The target is a bacterial DUF465 domain-containing protein.

Target sequence: MATLARSCVLLIPPTAKQEDATMQSAHLTALEAKHATLDRQISVETHRPAPDQSLLSSLKKRKLQVKQEISSL

Starting antibody Fv, numbered sequentially along each chain: VH: QVQLVQSGAEVKKPGSSVKVSCKASGGNFDYDRIHWVRQAPGQGLEWIGRIIHVFDIINYNQKFKGRATITADKSTSTAYMELSSLRSEDTAVYYCARSTYEHFLYVRYWGQGTLVTVSS VL: QIQLTQSPSSLSASVGDRVTITCSASSSVKYIYWYQQKPGKAPKAWIYYTSNLASGVPSRFSGSGSGTDYTLTISSLQPEDFATYYCQQNYKGIFTFGGGTKVEIK

Backbone model:
């Protein structure tokens, strides 16, 4: 049976410090999702017959920016 | 349950390098942070750095940048710390420690420590 | 980088005494974390997010503070509380530890 442990944590009203920690975890999760999306977009474009080098450069820059944000948490 | 098991004690000469291993079990190896902390005899805790394996993100204490190299191998769930150009002042117990994804601002689990002795 | 200064560096107290350890940061920090270390052992997480006790930590322990000034208090010292206590903070992914406070039982 699948657990609802993460959902149960979200249902419990947090203290002010728990709310801040929960927001940091959600922020980290959002950054990780952005990184995964950028990785996939780079992979798709790299494997096209005529990759757009300007788009690849932009995607890689954004991916690096996301990694830097994760690093500073 | 989370467990961190480190490699055994080492005796090294000045100028050489040491590589300490930390085998992690339980938890999420990709997203949990593995930290390295050392403690010289009779002294306090000193943070060396931390890795987030899935992103290849490594932060170093500036004091160790250029001498410390932190790596990880997912296939063996093992983190490594290599310290080069060893000096007698590097004699210490070296700990690996783990912070969870959800509580990444402090370390919750510690390895048993690895004594590294640097002597002539 | 943020420096943490603990005081006192060591203390001796009797069983039943109230003990207070301070941790002062060189600039404002959001949270302080505390670790207990007994001789020959790895540290243990003790207090997180300034005031939350880790699992298994006795209720005689408490943490408080804000800004630059933080404390760990033991309301009634017990023989098993003999240890060195370290504070720690994180700023932009960089950890620093305080110098430690050694608590000895008279």
């Amino acid at each position: 049976m699948a657990t609802l442990a993460r959902s149960c944590v979200l249902l419990i009203p947090p203290t002010a410090k728990q709310e801040d920690a929960t927001m940091q975890s959600a922020h980290l999760t959002a950054l990780e999702a952005k990184h995964a999306t950028l990785d996939r977009q780079i992979s798709v474009e790299t494997h096209r017959p005529a990759p757009d080098q300007s788009l690849l450069s932009s995607l890689k820059k954004r991916k690096l920016q996301v990694k830097q944000e994760i690093s500073s948490l | 349950q989370v467990q961190l098991v480190q490699s055994g004690a080492e005796v090294k000469k000045p100028g050489s390098s040491v590589k300490v291993s930390c085998k992690a079990s339980g938890g999420n190896f990709d997203y949990d942070r593995i930290h390295w902390v050392r403690q010289a005899p009779g002294q306090g805790l000193e943070w060396i750095g931390r890795i987030i394996h899935v992103f290849d993100i490594i932060n170093y204490n500036q004091k160790f940048k250029g001498r410390a190299t932190i790596t990880a191998d997912k296939s063996t769930s093992t983190a490594y710390m290599e310290l080069s150009s060893l000096r007698s002042e590097d004699t210490a117990v070296y700990y690996c420690a783990r912070s969870t994804y959800e509580h990444f601002l402090y370390v919750r689990y510690w390895g048993q420590g690895t004594l590294v002795t640097v002597s002539s | 980088q943020i420096q943490l200064t603990q005081s006192p560096s060591s203390l001796s107290a009797s069983v039943g005494d109230r003990v207070t350890i301070t941790c002062s940061a060189s600039s404002s920090v959001k949270y302080i974390y505390w670790y207990q270390q007994k001789p020959g052992k790895a540290p243990k997480a003790w207090i997180y997010y300034t005031s939350n006790l880790a699992s298994g930590v006795p209720s005689r322990f408490s943490g408080s503070g804000s800004g630059t000034d933080y404390t760990l208090t033991i309301s009634s010292l017990q023989p098993e509380d003999f240890a060195t206590y370290y504070c720690q903070q994180n700023y932009k992914g960089i950890f620093t530890f305080g110098g430690g406070t050694k608590v000895e039982i008279k």

Every structure and outcome here reflects how a computer model sees the interface, and none is a laboratory measurement.

Step 1. What does VH D56E, in CDR-H2, do to the starting design?

Prediction: Modelled binding stays about the same. The aspartate only grazes target K67, and the glutamate keeps its charge on a longer side chain. The variant has no reliable pose from which to read new contacts. The starting design remains the reference, the best design so far, on which each step is built.

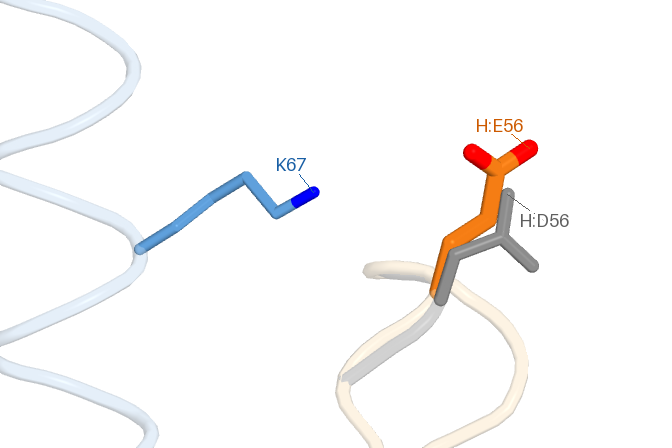
VH D56E is shown near target K67, with the old side chain in gray, the new one in orange and target residues in blue. Throughout, dashed lines are the polar contacts of just the one model drawn; the discussion ignores those that don't recur across predictions.

Step 2. What happens when VH L105I in CDR-H3 is paired with VL G93T in CDR-L3?

Prediction: The pair is predicted to diminish binding and is dropped. In the reference, VH L105 lightly touches target Q24, while VL G93 brushes the target's last residues, S71, S72 and L73. Both replacements branch close to the backbone and might fit poorly, but the variant cannot be placed with confidence, and neither substitution can be singled out.

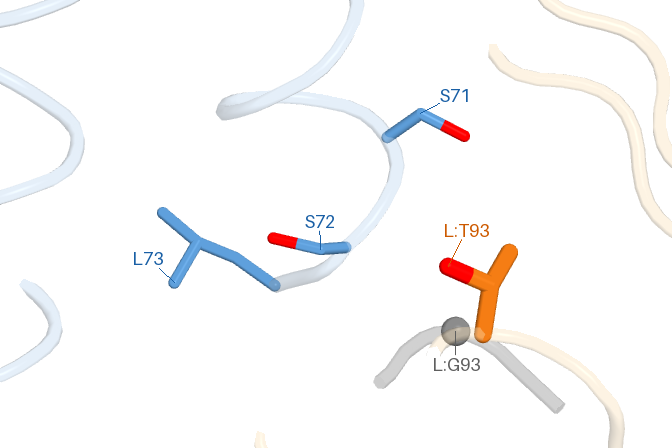
VL G93T is shown with target S71, S72 and L73.

Step 3. How does VL G93R fare on its own?

Prediction: Arginine is predicted to diminish binding, so the glycine stays. The new contacts are uncertain. Because glycine has no side chain and already lies next to target S71 through L73, a reasonable inference is that this spot has little room, or that the loop needs glycine's flexibility.

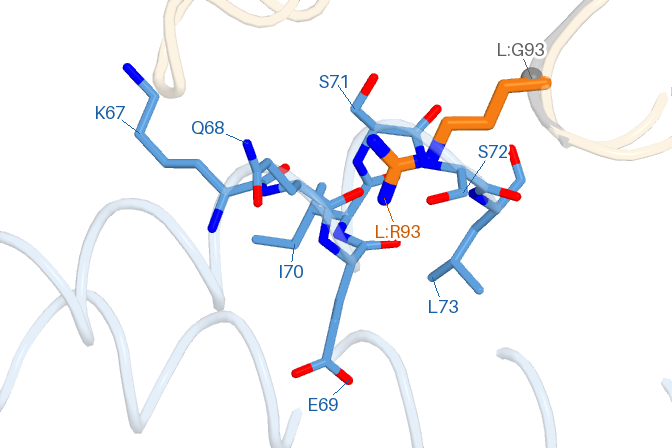
VL G93R is overlaid on the reference pose beside target residues K67 through L73.

Step 4. What is the effect of VH I57E in CDR-H2?

Prediction: This substitution is predicted to diminish binding and is not kept. The isoleucine rests against target K67, I70 and S71. No dependable pose emerges with glutamate, but losing a nonpolar partner for target I70 probably costs more than any attraction to target K67 returns.

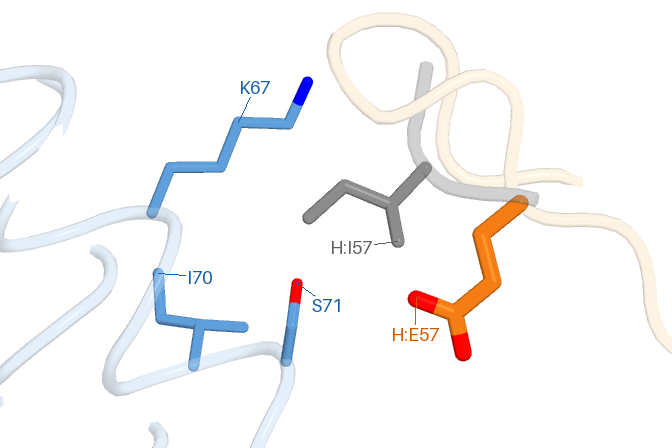
VH I57E is shown with target K67, I70 and S71.

Step 5. What comes of combining VH Y31N in CDR-H1 with VH Y101E in CDR-H3?

Prediction: Binding is expected to be largely unchanged, and the reference stands. VH Y31 leans on target E32, whereas the asparagine makes no lasting contact. VH Y101 only skims target S25 and L28, and its replacement lies against target E32, bringing two negative charges together. The added contact may offset the repulsion and the lost tyrosine, though these effects cannot be separated.

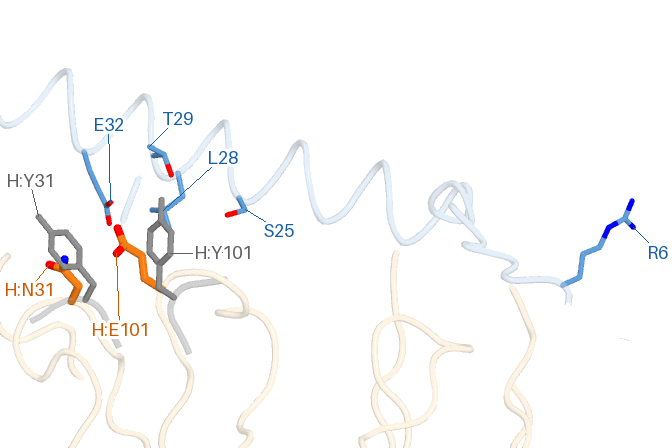
VH Y101E and VH Y31N are shown with target R6, S25, L28, T29 and E32.

Step 6. How does the design respond to VL Y31D in CDR-L1?

Prediction: Computed binding holds roughly level. The tyrosine sits against target K17 and hydrogen-bonds to target D20. Aspartate gives up that bond but stays against K17 and forms a salt bridge with it. This looks like an even trade of polar interactions, and the reference keeps its tyrosine.

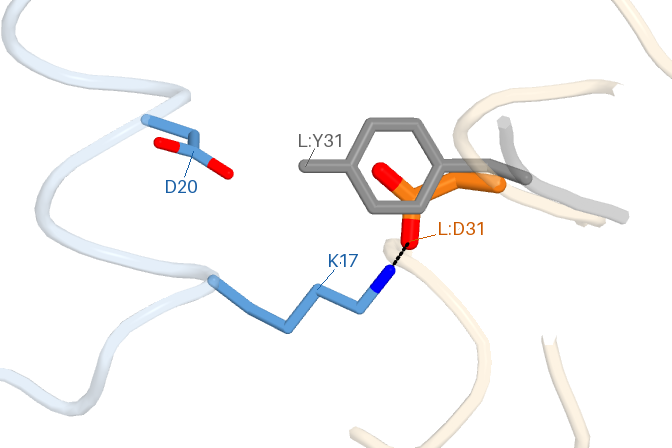
VL Y31D is shown with target K17 and D20.

Step 7. What follows from VH R50Y in CDR-H2 together with VL G93S?

Prediction: Together they are predicted to diminish binding, and both are set aside. In the reference, VH R50 donates a hydrogen bond to the backbone of target S71, in the same stretch that VL G93 borders. The variant's placement is unresolved. An aromatic ring and an added side chain might crowd this end of the target, but either could be responsible.

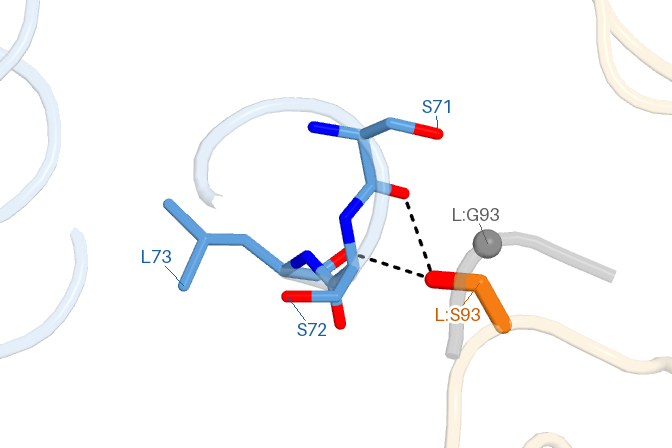
VL G93S is shown with target S71, S72 and L73.

Step 8. What about VH Y101W with VL G93N?

Prediction: The combination is predicted to diminish binding, leaving the reference as it is. Both original residues make only glancing contacts, and the variant offers no trustworthy pose for comparison. Every variant that replaces VL G93 has lost ground, which casts suspicion on the asparagine without clearing the tryptophan.

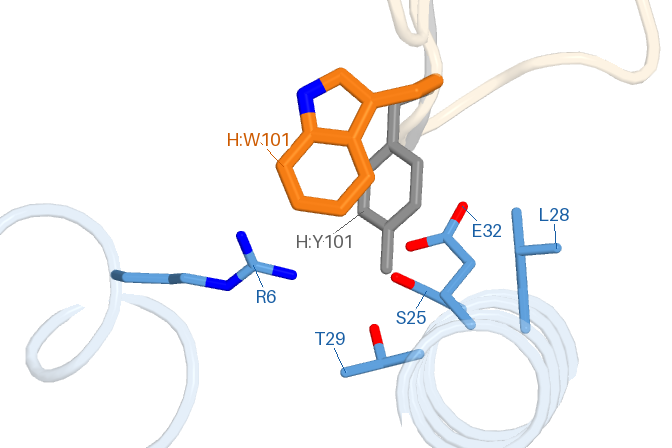
VH Y101W is overlaid on the reference pose with target R6, S25, L28, T29 and E32.

Step 9. What does VH E102L do in CDR-H3?

Prediction: It is predicted to leave binding much as it was and is not carried forward. Glutamate and leucine alike just reach target S25. Since a charged and a nonpolar side chain perform similarly, this position probably contributes little to the interface.

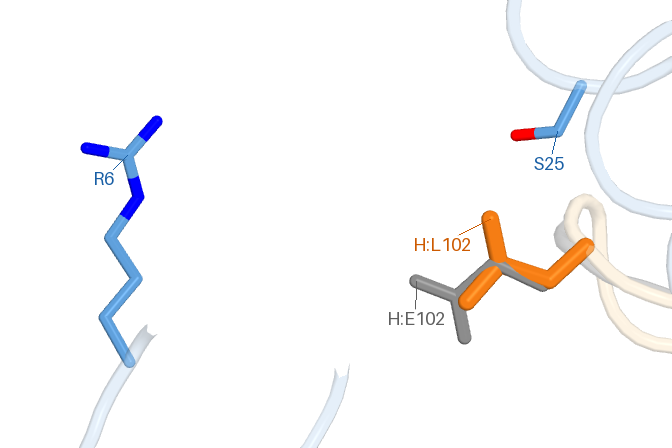
VH E102L is shown with target R6 and S25.

Step 10. How does VH F55Y in CDR-H2 compare with the reference?

Prediction: Tyrosine is predicted to boost binding, and this variant becomes the reference. The phenylalanine nestles against target E32, H35 and I70, with a backbone hydrogen bond to target K67. Tyrosine preserves all of this and adds a hydrogen bond to E32, whose carboxylate is a natural acceptor for a hydroxyl. Elsewhere, VL N90 gains a hydrogen bond to the backbone of target L73. The benefit plausibly comes from adding polar contacts without disturbing the ring's fit.

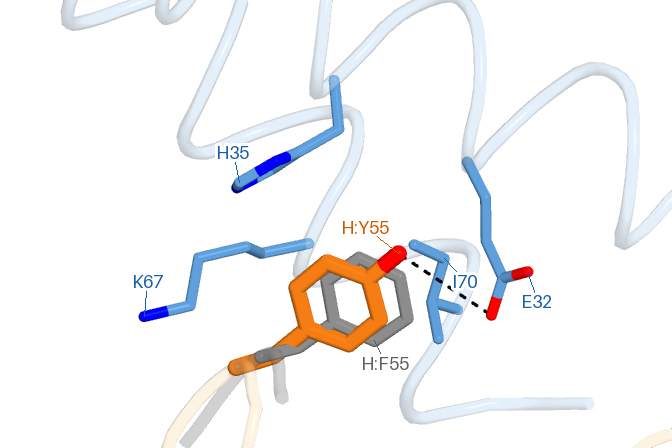
VH F55Y is shown with target E32, H35, K67 and I70.

Step 11. With VH Y55 in place, what is the effect of VH R50W?

Prediction: Tryptophan is predicted to diminish binding sharply and is rejected. In this reference the arginine has only marginal contact with target S71, and the variant cannot be positioned reliably. The contacts do not explain so large a drop, though the broad, rigid ring may be hard to accommodate.

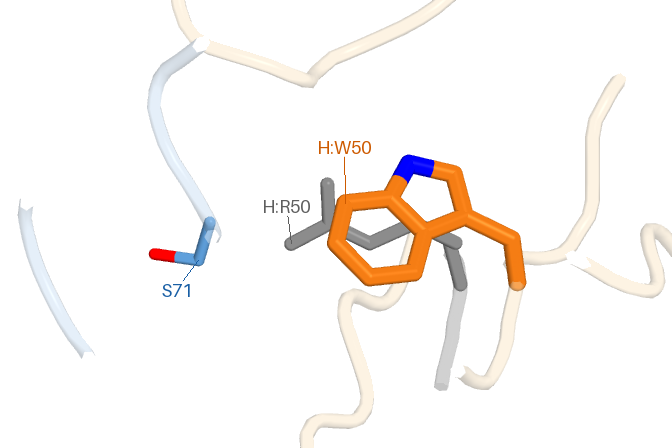
VH R50W is shown with target S71.

Step 12. What happens with VH Y101S?

Prediction: The substitution is predicted to boost binding and joins VH F55Y in the reference. The tyrosine only brushes target L28, and serine makes similarly faint contacts with target S25, L28 and E32. The clearer change is at VL Y31, which now lies against target A21 and hydrogen-bonds to its backbone. The gain may therefore be indirect, arising from a small shift in how the Fv sits.

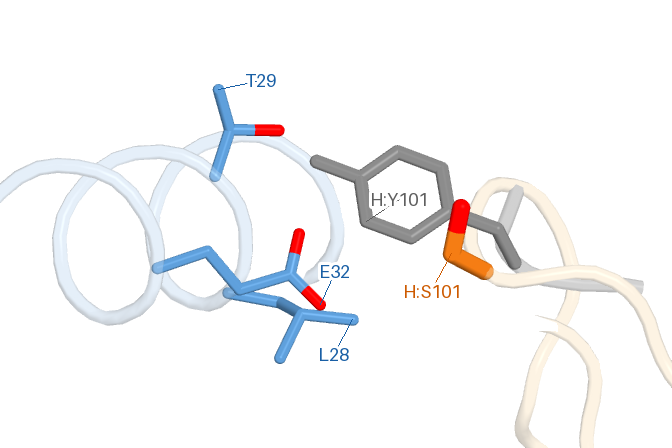
VH Y101S is shown with target L28, T29 and E32.

Step 13. How do VH D32Y in CDR-H1 and VL N52I in CDR-L2 fare together?

Prediction: They are predicted to diminish binding, so neither is retained. VH position 32 has no consistent target contact with either side chain. VL N52 hydrogen-bonds to target Q18, while isoleucine can only rest against it. VH R33 gains contact with target L28, but VH Y31 leaves target E32, and VL Y31 loses its hydrogen bonds to the backbone of target K17 and A21. These losses may outweigh the gains, though neither substitution is tested alone.

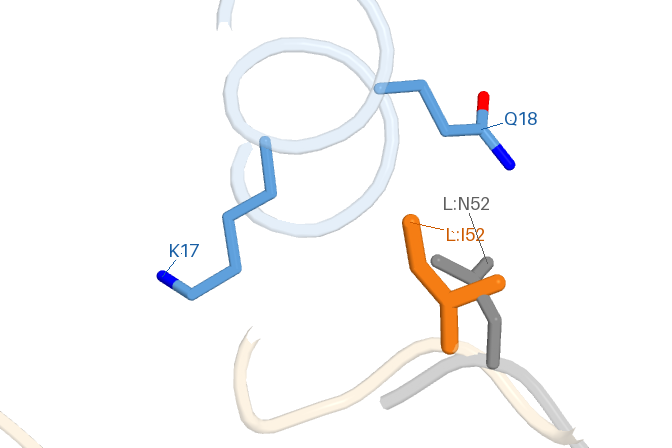
VL N52I is shown with target K17 and Q18.

Step 14. What does VH R50H do?

Prediction: Little change in binding is expected, and the reference keeps arginine. Here VH R50 hydrogen-bonds to the backbone of target S71, whereas histidine makes no stable contact. VH L105 settles against target Q24, while VL Y31 loses its hold on target A21 and its bond to the backbone of target K17. The arginine's bond thus seems dispensable, suggesting that size explains the trouble with tryptophan, and perhaps with tyrosine.

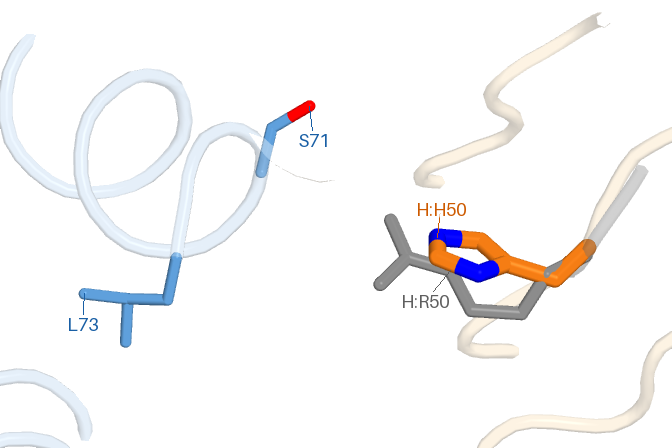
VH R50H is shown with target S71 and L73.

Step 15. What results from VH S101R combined with VL Y31I?

Prediction: This pair is predicted to boost binding, and both enter the reference. Where serine hardly reaches the target, arginine lies along L28, hydrogen-bonds to T29 and forms a salt bridge with E32. VL I31 stays against target K17 but lacks the tyrosine's contacts with target D20 and A21 and its bonds to the target backbone. VL K30 gains a backbone hydrogen bond to target K17 as VL G65 loses one, and VH N59 loses a bond to target S71. The arginine's long, positively charged side chain suits this partly nonpolar, partly acidic patch, but the credit cannot be divided between the substitutions.

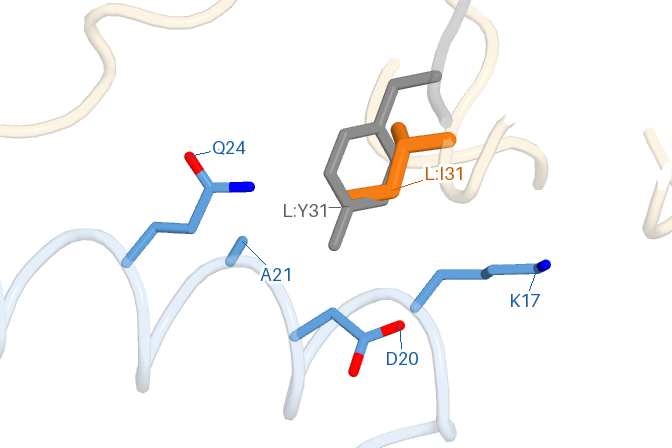
VL Y31I is shown with target K17, D20, A21 and Q24.

Which design comes out best overall?

The reference after step 15 does. It differs from the start by VH F55Y, VH Y101R and VL Y31I, which together are predicted to boost binding by a large margin. Its interface is modelled with moderate confidence.

Final sequence: VH: QVQLVQSGAEVKKPGSSVKVSCKASGGNFDYDRIHWVRQAPGQGLEWIGRIIHVYDIINYNQKFKGRATITADKSTSTAYMELSSLRSEDTAVYYCARSTREHFLYVRYWGQGTLVTVSS VL: QIQLTQSPSSLSASVGDRVTITCSASSSVKIIYWYQQKPGKAPKAWIYYTSNLASGVPSRFSGSGSGTDYTLTISSLQPEDFATYYCQQNYKGIFTFGGGTKVEIK

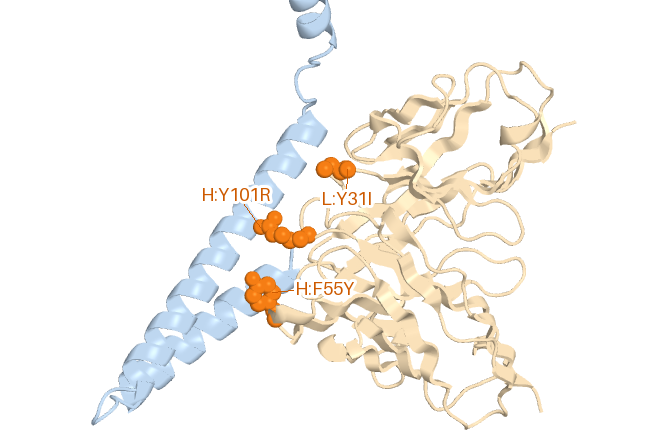
The final complex is shown with the target in pale blue, the Fv in pale orange and the side chains that differ from the start as orange spheres.

What does this target want from a binder?

The predictions favor nonpolar contact along the target's helices, with polar partners for target E32. At VH 55 they prefer tyrosine, whose ring meets target H35 and I70 while its hydroxyl reaches E32. At VH 101, serine does better than tyrosine, and arginine, tested only alongside VL I31, belongs to the best design. VH 57 favors nonpolar isoleucine over glutamate. VL 31 accepts varied side chains, all of which stay against target K17. VH F104, against target Q24, L28 and L73, also carries the modelled interface, as do VH N59, VL K30 and VL Y49, although none of these is varied.

Near the target's C-terminus, the predictions favor keeping glycine at VL 93, whose backbone bonds to that of target L73 in the final design, and arginine or histidine at VH 50. They argue against a side chain at VL 93, a negative charge at VH 57, the pairing of VH D32Y with VL N52I and, most strongly, tryptophan at VH 50.